The target was a cupin type-2 domain-containing protein from Rhodobacterales: MMIMQPGSKSSLRHWHETEDEFVMVTQGELVLVTDERETTVRPGDCATFAAGDTNGHHLINRSQTEARFLVVGTKVEKDVCTYSDVDLRVEINGENDRFTRKDGTDLK

The starting binder was a nanobody, numbered here sequentially along its chain: EVQLQASGGGLVQAGGSLRLSCAASRSTFRFVVMGWYRQAPGKQRELVASITILDIPEYPDSVKGRFAISRDNAENTVYLQMNSLKPEDTAVYYCNTQKGPYRQFWGQGTQVTVSS

A model of the two together, with the target as the first chain:
């Protein structure tokens, strides 16, 4: 369960190579931002993002009240998450994260 | 588990400055976004500054040009420099961090009071 304060973002906008994601708004009002559009989402509204789909996504709270959403992903041991708006990617191996630039070079 | 400890609040006159600190139990290098939020009496907690692992800051218009967020990975600390403070900046200030897209950790708040 993610709790979102006014003005906050769920994450940097991103997509996953191996993890599928499901999100569902449970409280308040959020804006789902993808490559193509911004969509207002309300309690009960859902979205899915398949592994390997490069359509980056995140949620923004542009309201004046707290919002909440459920996020569920497929459980994988290894994944790569690519951030759409910045030169950043993360290699995930269990609880270990290795941050790189998109060309694979390590951050300083 | 990450522990965050915020400090540096206090009483200050309008036009003054304060620097808040948030010490993390883990290296801030591994956190995608670090942020400062505030909650004034009777209001919802709101974002006032964020900084990414790439040192890219973002601010809402209400504080842009007056507040500056920075981080120091060697000290496991993120800072909020608050300049040109106004009475409407009075609030409890909280630091927050995200590890990956879905895990957040919050610090205890520090009170900032700006007198006219």

The site combined the target's N-terminal stretch, from Met2 to Leu12, with strand residues such as His14, Glu21 and Val71 and a largely hydrophobic patch around Tyr83, Leu88 and Phe99. The nanobody met it with all three CDRs and part of its framework. Every structure and every verdict on binding here was computed, and none was measured.

The first mutant, Gln98 to Arg in CDR3, left predicted affinity about where it was. The glutamine had hydrogen-bonded to the backbone of target Ser10, whereas the arginine lay against Ser10 and Met2. The new contact may have offset the lost bond.

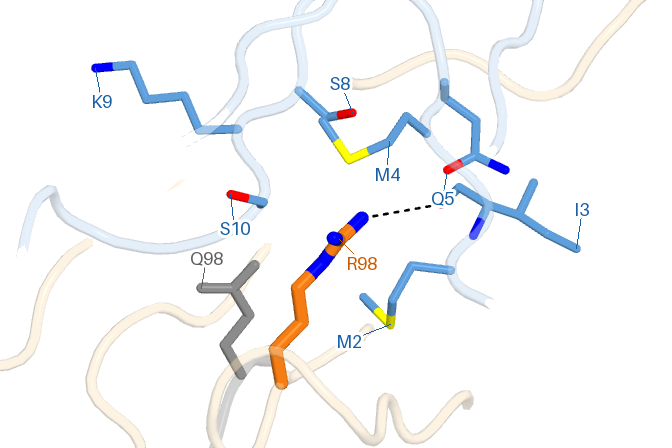
Gln98 to Arg near target Met2 and Ser10, with the old side chain gray, the new one orange and target residues blue. Throughout, dashed lines are the polar contacts of just the one model drawn; some don't hold up in repeat predictions, and the text doesn't count them.

Changing Ile53 to Arg and Leu54 to Phe in CDR2 made the design rank far worse. Both original side chains had rested on target Leu88 and Leu107, with Ile53 also reaching Phe99. The mutant could not be docked with confidence, so a poor fit of charge or bulk on this greasy patch was only an inference.

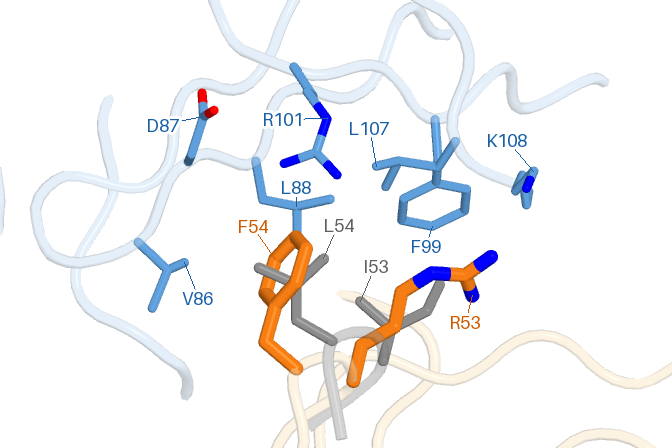
Ile53 to Arg and Leu54 to Phe beside target Leu88, Phe99 and Leu107.

With Pro101 to Thr in CDR3, the modelled interface improved, and this became the working design. Either residue touched target His14, so the contacts did not explain the gain.

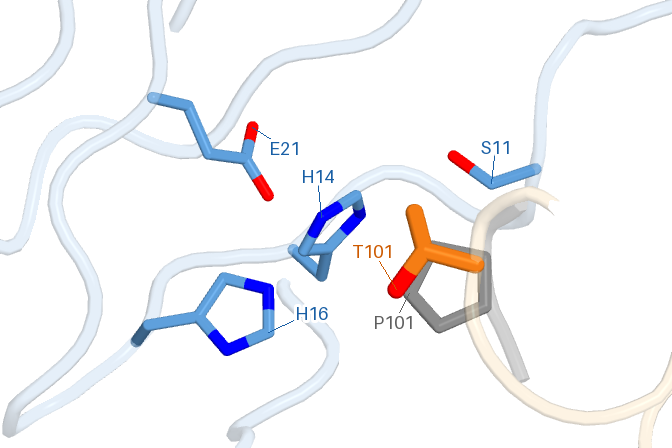
Pro101 to Thr beside target His14.

Val32 to Trp in CDR1, together with Tyr102 to Ile in CDR3, was predicted to weaken binding greatly. Val32 had nestled against target Leu12, Tyr83 and Phe99. Tyr102 had hydrogen-bonded to target Glu21 while contacting Met2, Phe69 and Val71. No reliable pose emerged, and either edit could have been responsible.

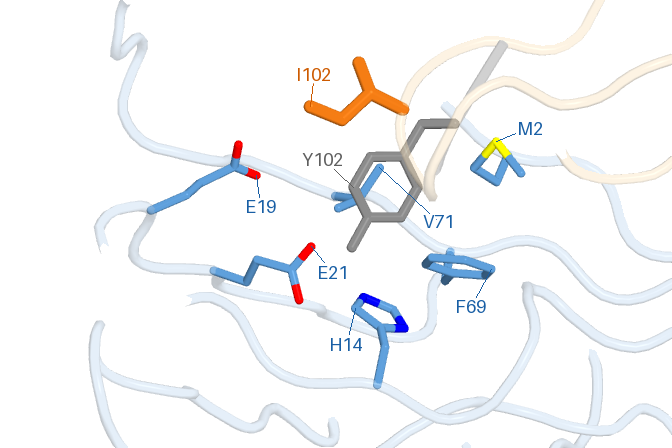
Tyr102 to Ile among target Glu21, Phe69 and Val71.

Predicted affinity fell sharply for Glu58 to Arg in CDR2 with Tyr102 to Met. Glu58 had formed a salt bridge with target Lys9, and arginine put a like charge there instead. Methionine kept only the contact with target Val71 and lost the hydrogen bond to Glu21. Both changes plausibly contributed.

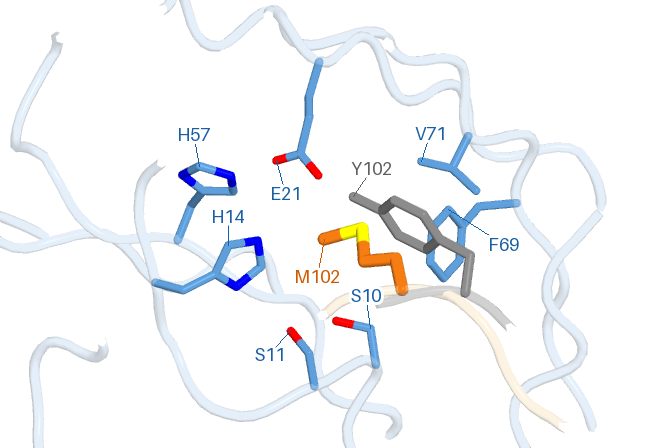
Tyr102 to Met near target Glu21, Phe69 and Val71.

Val33 to Glu in CDR1 was predicted to strengthen binding and was carried forward. Valine had simply touched target Leu12. Glutamate kept that contact and added a salt bridge to target Lys9, the likeliest source of the gain. Elsewhere, binder Lys99 picked up a salt bridge to target Asp97 and a hydrogen bond to the backbone of Glu95.

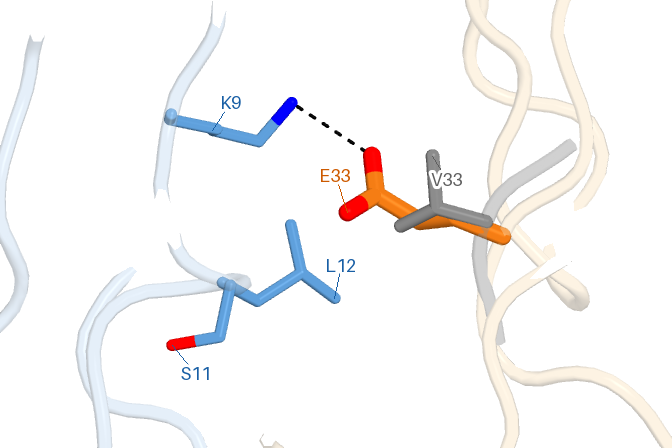
Val33 to Glu beside target Lys9 and Leu12.

The mutant combining Glu58 to His with Gln98 to Ile had much lower predicted affinity. Histidine gave up the salt bridge to target Lys9 and found no stable partner. Isoleucine, with no polar group on its side chain, lost the bond to the Ser10 backbone and only grazed the target loop. Binder Lys99 also lost its new bonds, so the cost could not be assigned to either edit.

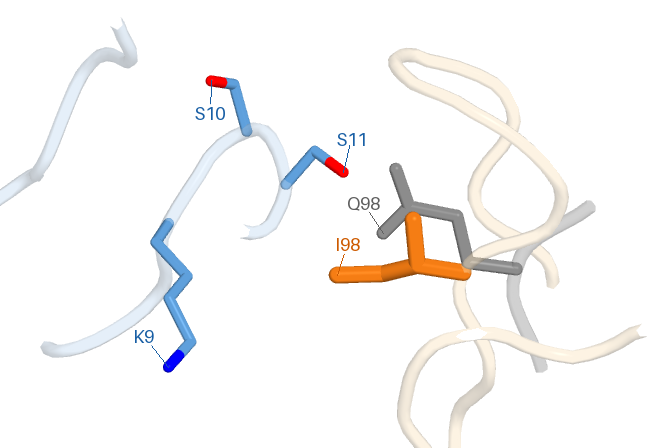
Gln98 to Ile beside target Lys9, Ser10 and Ser11.

Arg30 to Asn in CDR1 made no appreciable difference to the ranking. Both side chains leaned on target Phe99, and asparagine added a hydrogen bond to the backbone of Asp97. The positive charge appeared dispensable, but the working design kept its arginine.

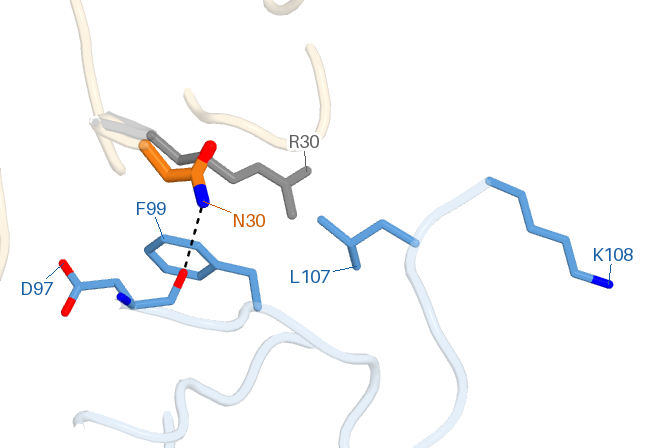
Arg30 to Asn near target Asp97 and Phe99.

When Glu33 to Met was paired with Lys99 to Asn, the modelled interface deteriorated badly. Methionine lay against target Ser11 and Leu12 but could not pair with Lys9. Asparagine made no lasting contact where the lysine had bridged to target Glu95 and Asp97. Binder Arg103 lost its salt bridge to Glu95 as well, suggesting a broad loss of charge complementarity.

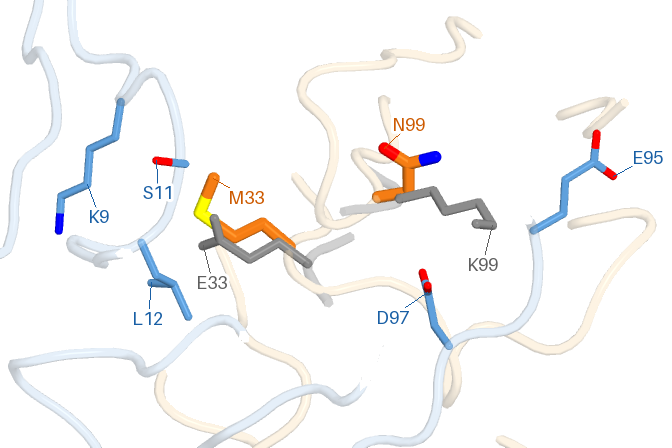
Glu33 to Met and Lys99 to Asn, with target Lys9, Leu12, Glu95 and Asp97.

Tyr102 to Gln with Arg103 to Lys ranked worse. Glutamine retained only target Val71 from the tyrosine's partners. Lysine, although still positive, did not reproduce the arginine's salt bridge to target Glu95 and merely brushed Met2.

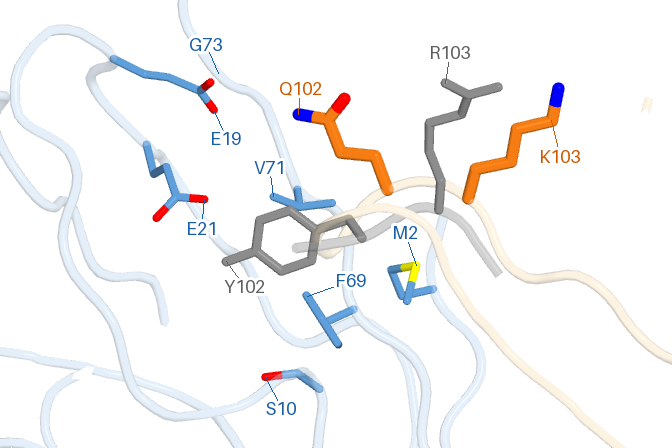
Tyr102 to Gln and Arg103 to Lys near target Met2, Glu21 and Val71.

Arg103 to Tyr, made alone, also lowered predicted affinity. The ring scarcely reached target Met2, the salt bridge to Glu95 vanished, and binder Lys99 lost bonds to Glu95 and Asp97. Arginine seemed to help hold CDR3 against this acidic stretch.

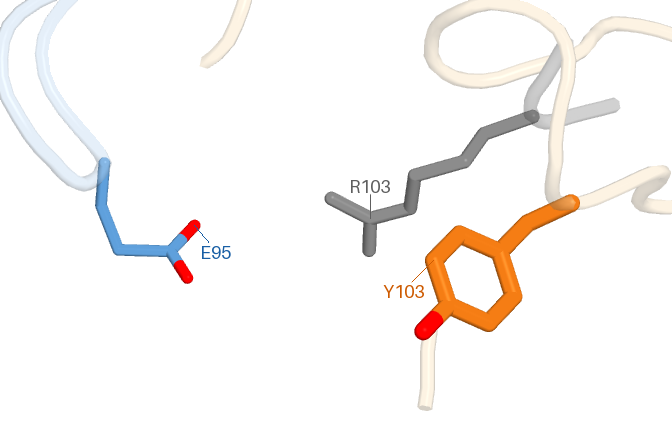
Arg103 to Tyr, with target Glu95.

The reversion Thr101 to Pro left the ranking essentially unchanged, and threonine stayed. Proline touched target His14, as threonine had, and also Cys81. The earlier advantage of threonine was not evident with binder Glu33 present, so it may have depended on context.

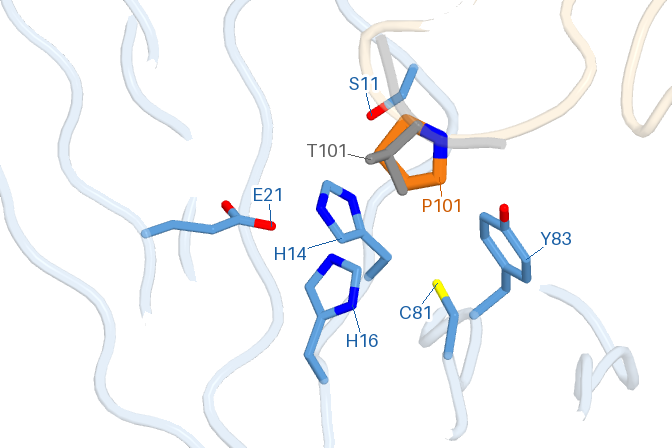
Thr101 to Pro near target His14 and Cys81.

Predicted affinity rose with Gly100 to Thr and Gln104 to Trp, and both CDR3 edits entered the working design. Glycine had hardly touched the target, whereas threonine made a backbone hydrogen bond to target Tyr83 and sat against Val90 and Asp97. Tryptophan turned a glancing contact into a hydrogen bond to the backbone of target Ser10. Between them, binder Tyr102 gained a backbone bond to target Ser11. The loop appeared better seated, although neither edit was tested alone.

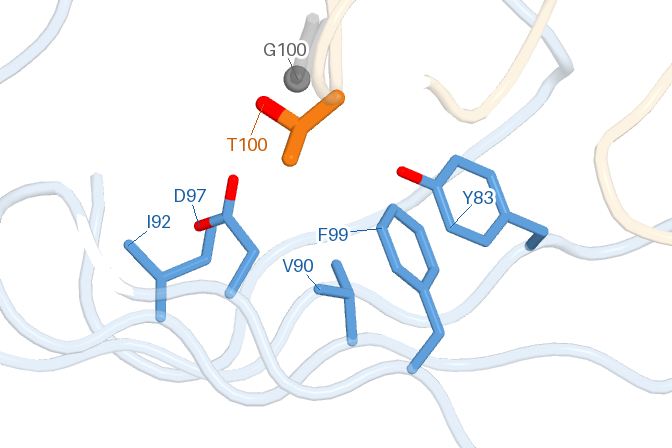
Gly100 to Thr among target Tyr83, Val90 and Asp97.

Lys99 to Arg with Thr101 to Leu brought a steep drop in predicted affinity. Arginine kept the salt bridge to target Asp97, lost the bond to the Glu95 backbone, and reached Tyr83 and Phe99. Leucine extended beyond target His14 to Glu21 and His57. However, the pose shifted and binder Leu54 left target Leu88, so the larger side chains may have made their contacts at the expense of the overall fit.

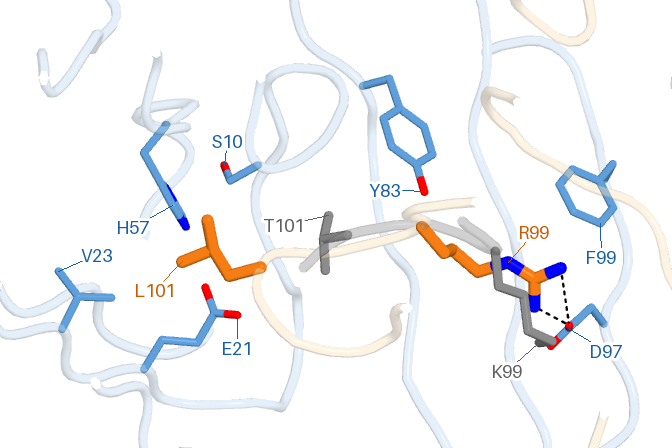
Lys99 to Arg and Thr101 to Leu near target Glu21, His57 and Asp97, with the old binder superposed on the new pose.

The single edit Val32 to Phe ranked far worse. The ring added target Leu12 and Leu88 to the valine's partners, Tyr83 and Phe99. Meanwhile binder Glu33 lost its salt bridge to target Lys9, and binder Arg30 came off Phe99. An aromatic side chain was probably too large here, consistent with the earlier tryptophan mutant.

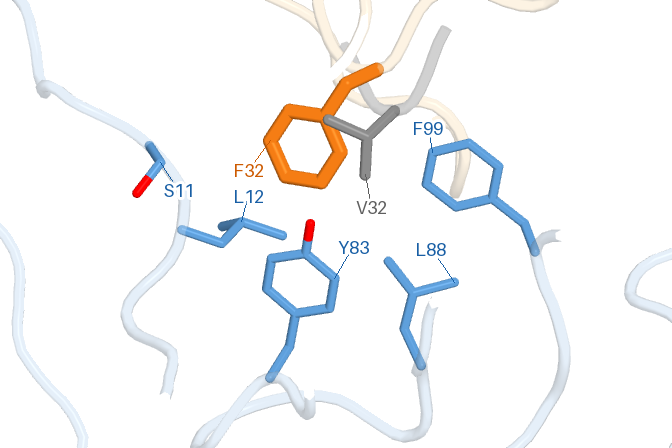
Val32 to Phe among target Leu12, Tyr83, Leu88 and Phe99.

Ile53 to Val with Leu54 to Glu was predicted to weaken binding. The shorter valine no longer reached target Phe99. Glutamate kept target Leu88 and gained a salt bridge to Arg101, but let go of Leu107. The new ion pair apparently did not repay the lost hydrophobic contact.

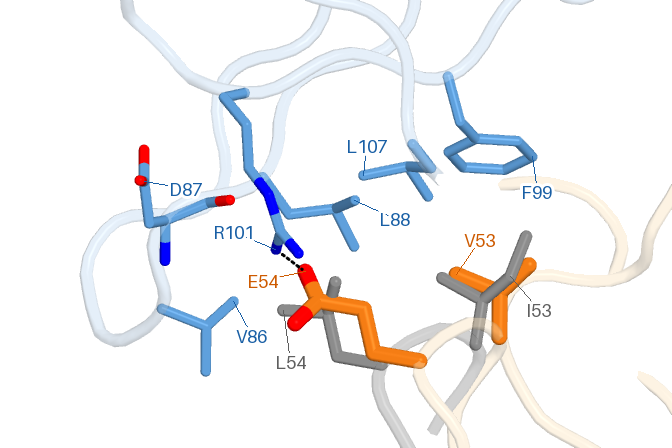
Ile53 to Val and Leu54 to Glu near target Leu88, Phe99, Arg101 and Leu107.

With Tyr102 to Val alone, the modelled interface deteriorated severely. Valine touched only target Val71, abandoning Ser10, His14 and Phe69 along with the hydrogen bonds to Ser11 and Glu21. This isolated the tyrosine's importance, which probably came from a ring that spanned the pocket and a hydroxyl suited to the carboxylate.

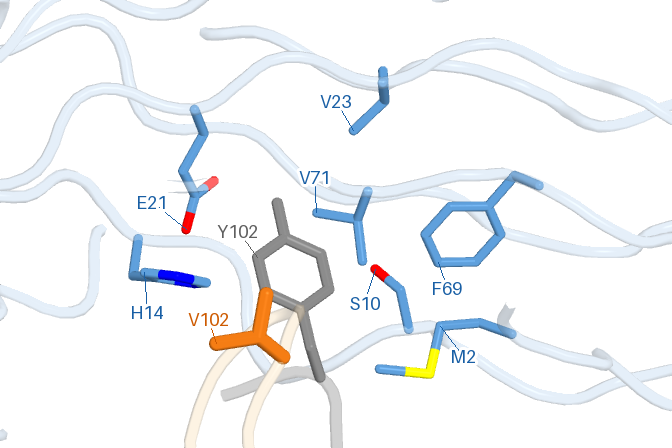
Tyr102 to Val among target His14, Glu21, Phe69 and Val71.

Ile56 to Phe in CDR2 left predicted binding much the same and was not kept. The ring settled against target Val86, which isoleucine had only skimmed, but this peripheral contact seemed to matter little.

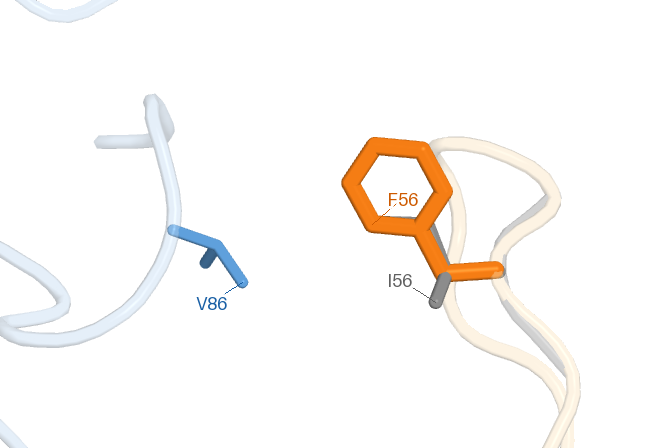
Ile56 to Phe beside target Val86.

The best design overall carried Val33 to Glu, Gly100 to Thr, Pro101 to Thr and Gln104 to Trp. It ranked far better than the start, with a confidently predicted interface.

Its sequence was: EVQLQASGGGLVQAGGSLRLSCAASRSTFRFVEMGWYRQAPGKQRELVASITILDIPEYPDSVKGRFAISRDNAENTVYLQMNSLKPEDTAVYYCNTQKTTYRWFWGQGTQVTVSS

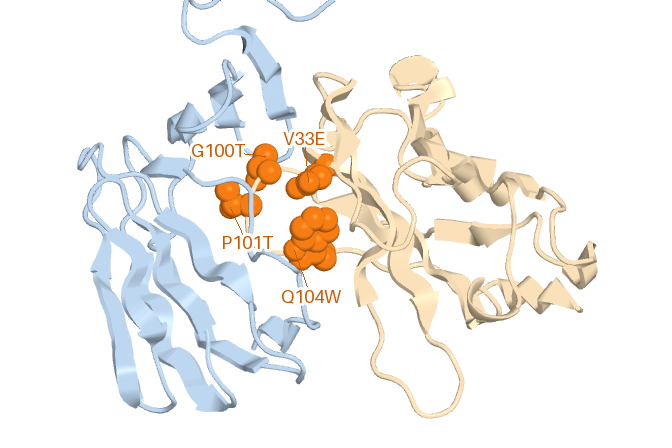
The final complex, with the target pale blue, the binder pale orange and the side chains that differ from the start as orange spheres.

The predictions favored tyrosine at binder position 102, reaching target Glu21, Phe69 and Val71. Every mutant that replaced it ranked worse. On the hydrophobic patch, they favored a compact valine at binder position 32 and the aliphatic Ile53 and Leu54 against target Leu88 and Leu107. Within CDR3, they favored binder Thr100 and Trp104 as a pair, hydrogen-bonded to target Tyr83 and Ser10.

They also favored matched charges, with binder Glu33 facing target Lys9 and binder Lys99 facing Asp97. Glu58 and Arg103 looked worth keeping, although their salt bridges were absent from the final model, and Glu58 was never changed alone. Binder positions 30, 56 and 98 each tolerated a substitution. The changes to avoid were aromatic bulk at 32 and loss of the arginine at 103 and, on the less certain evidence of paired edits, charge at 53 or 54, a positive residue at 58, and larger side chains at 99 and 101 together.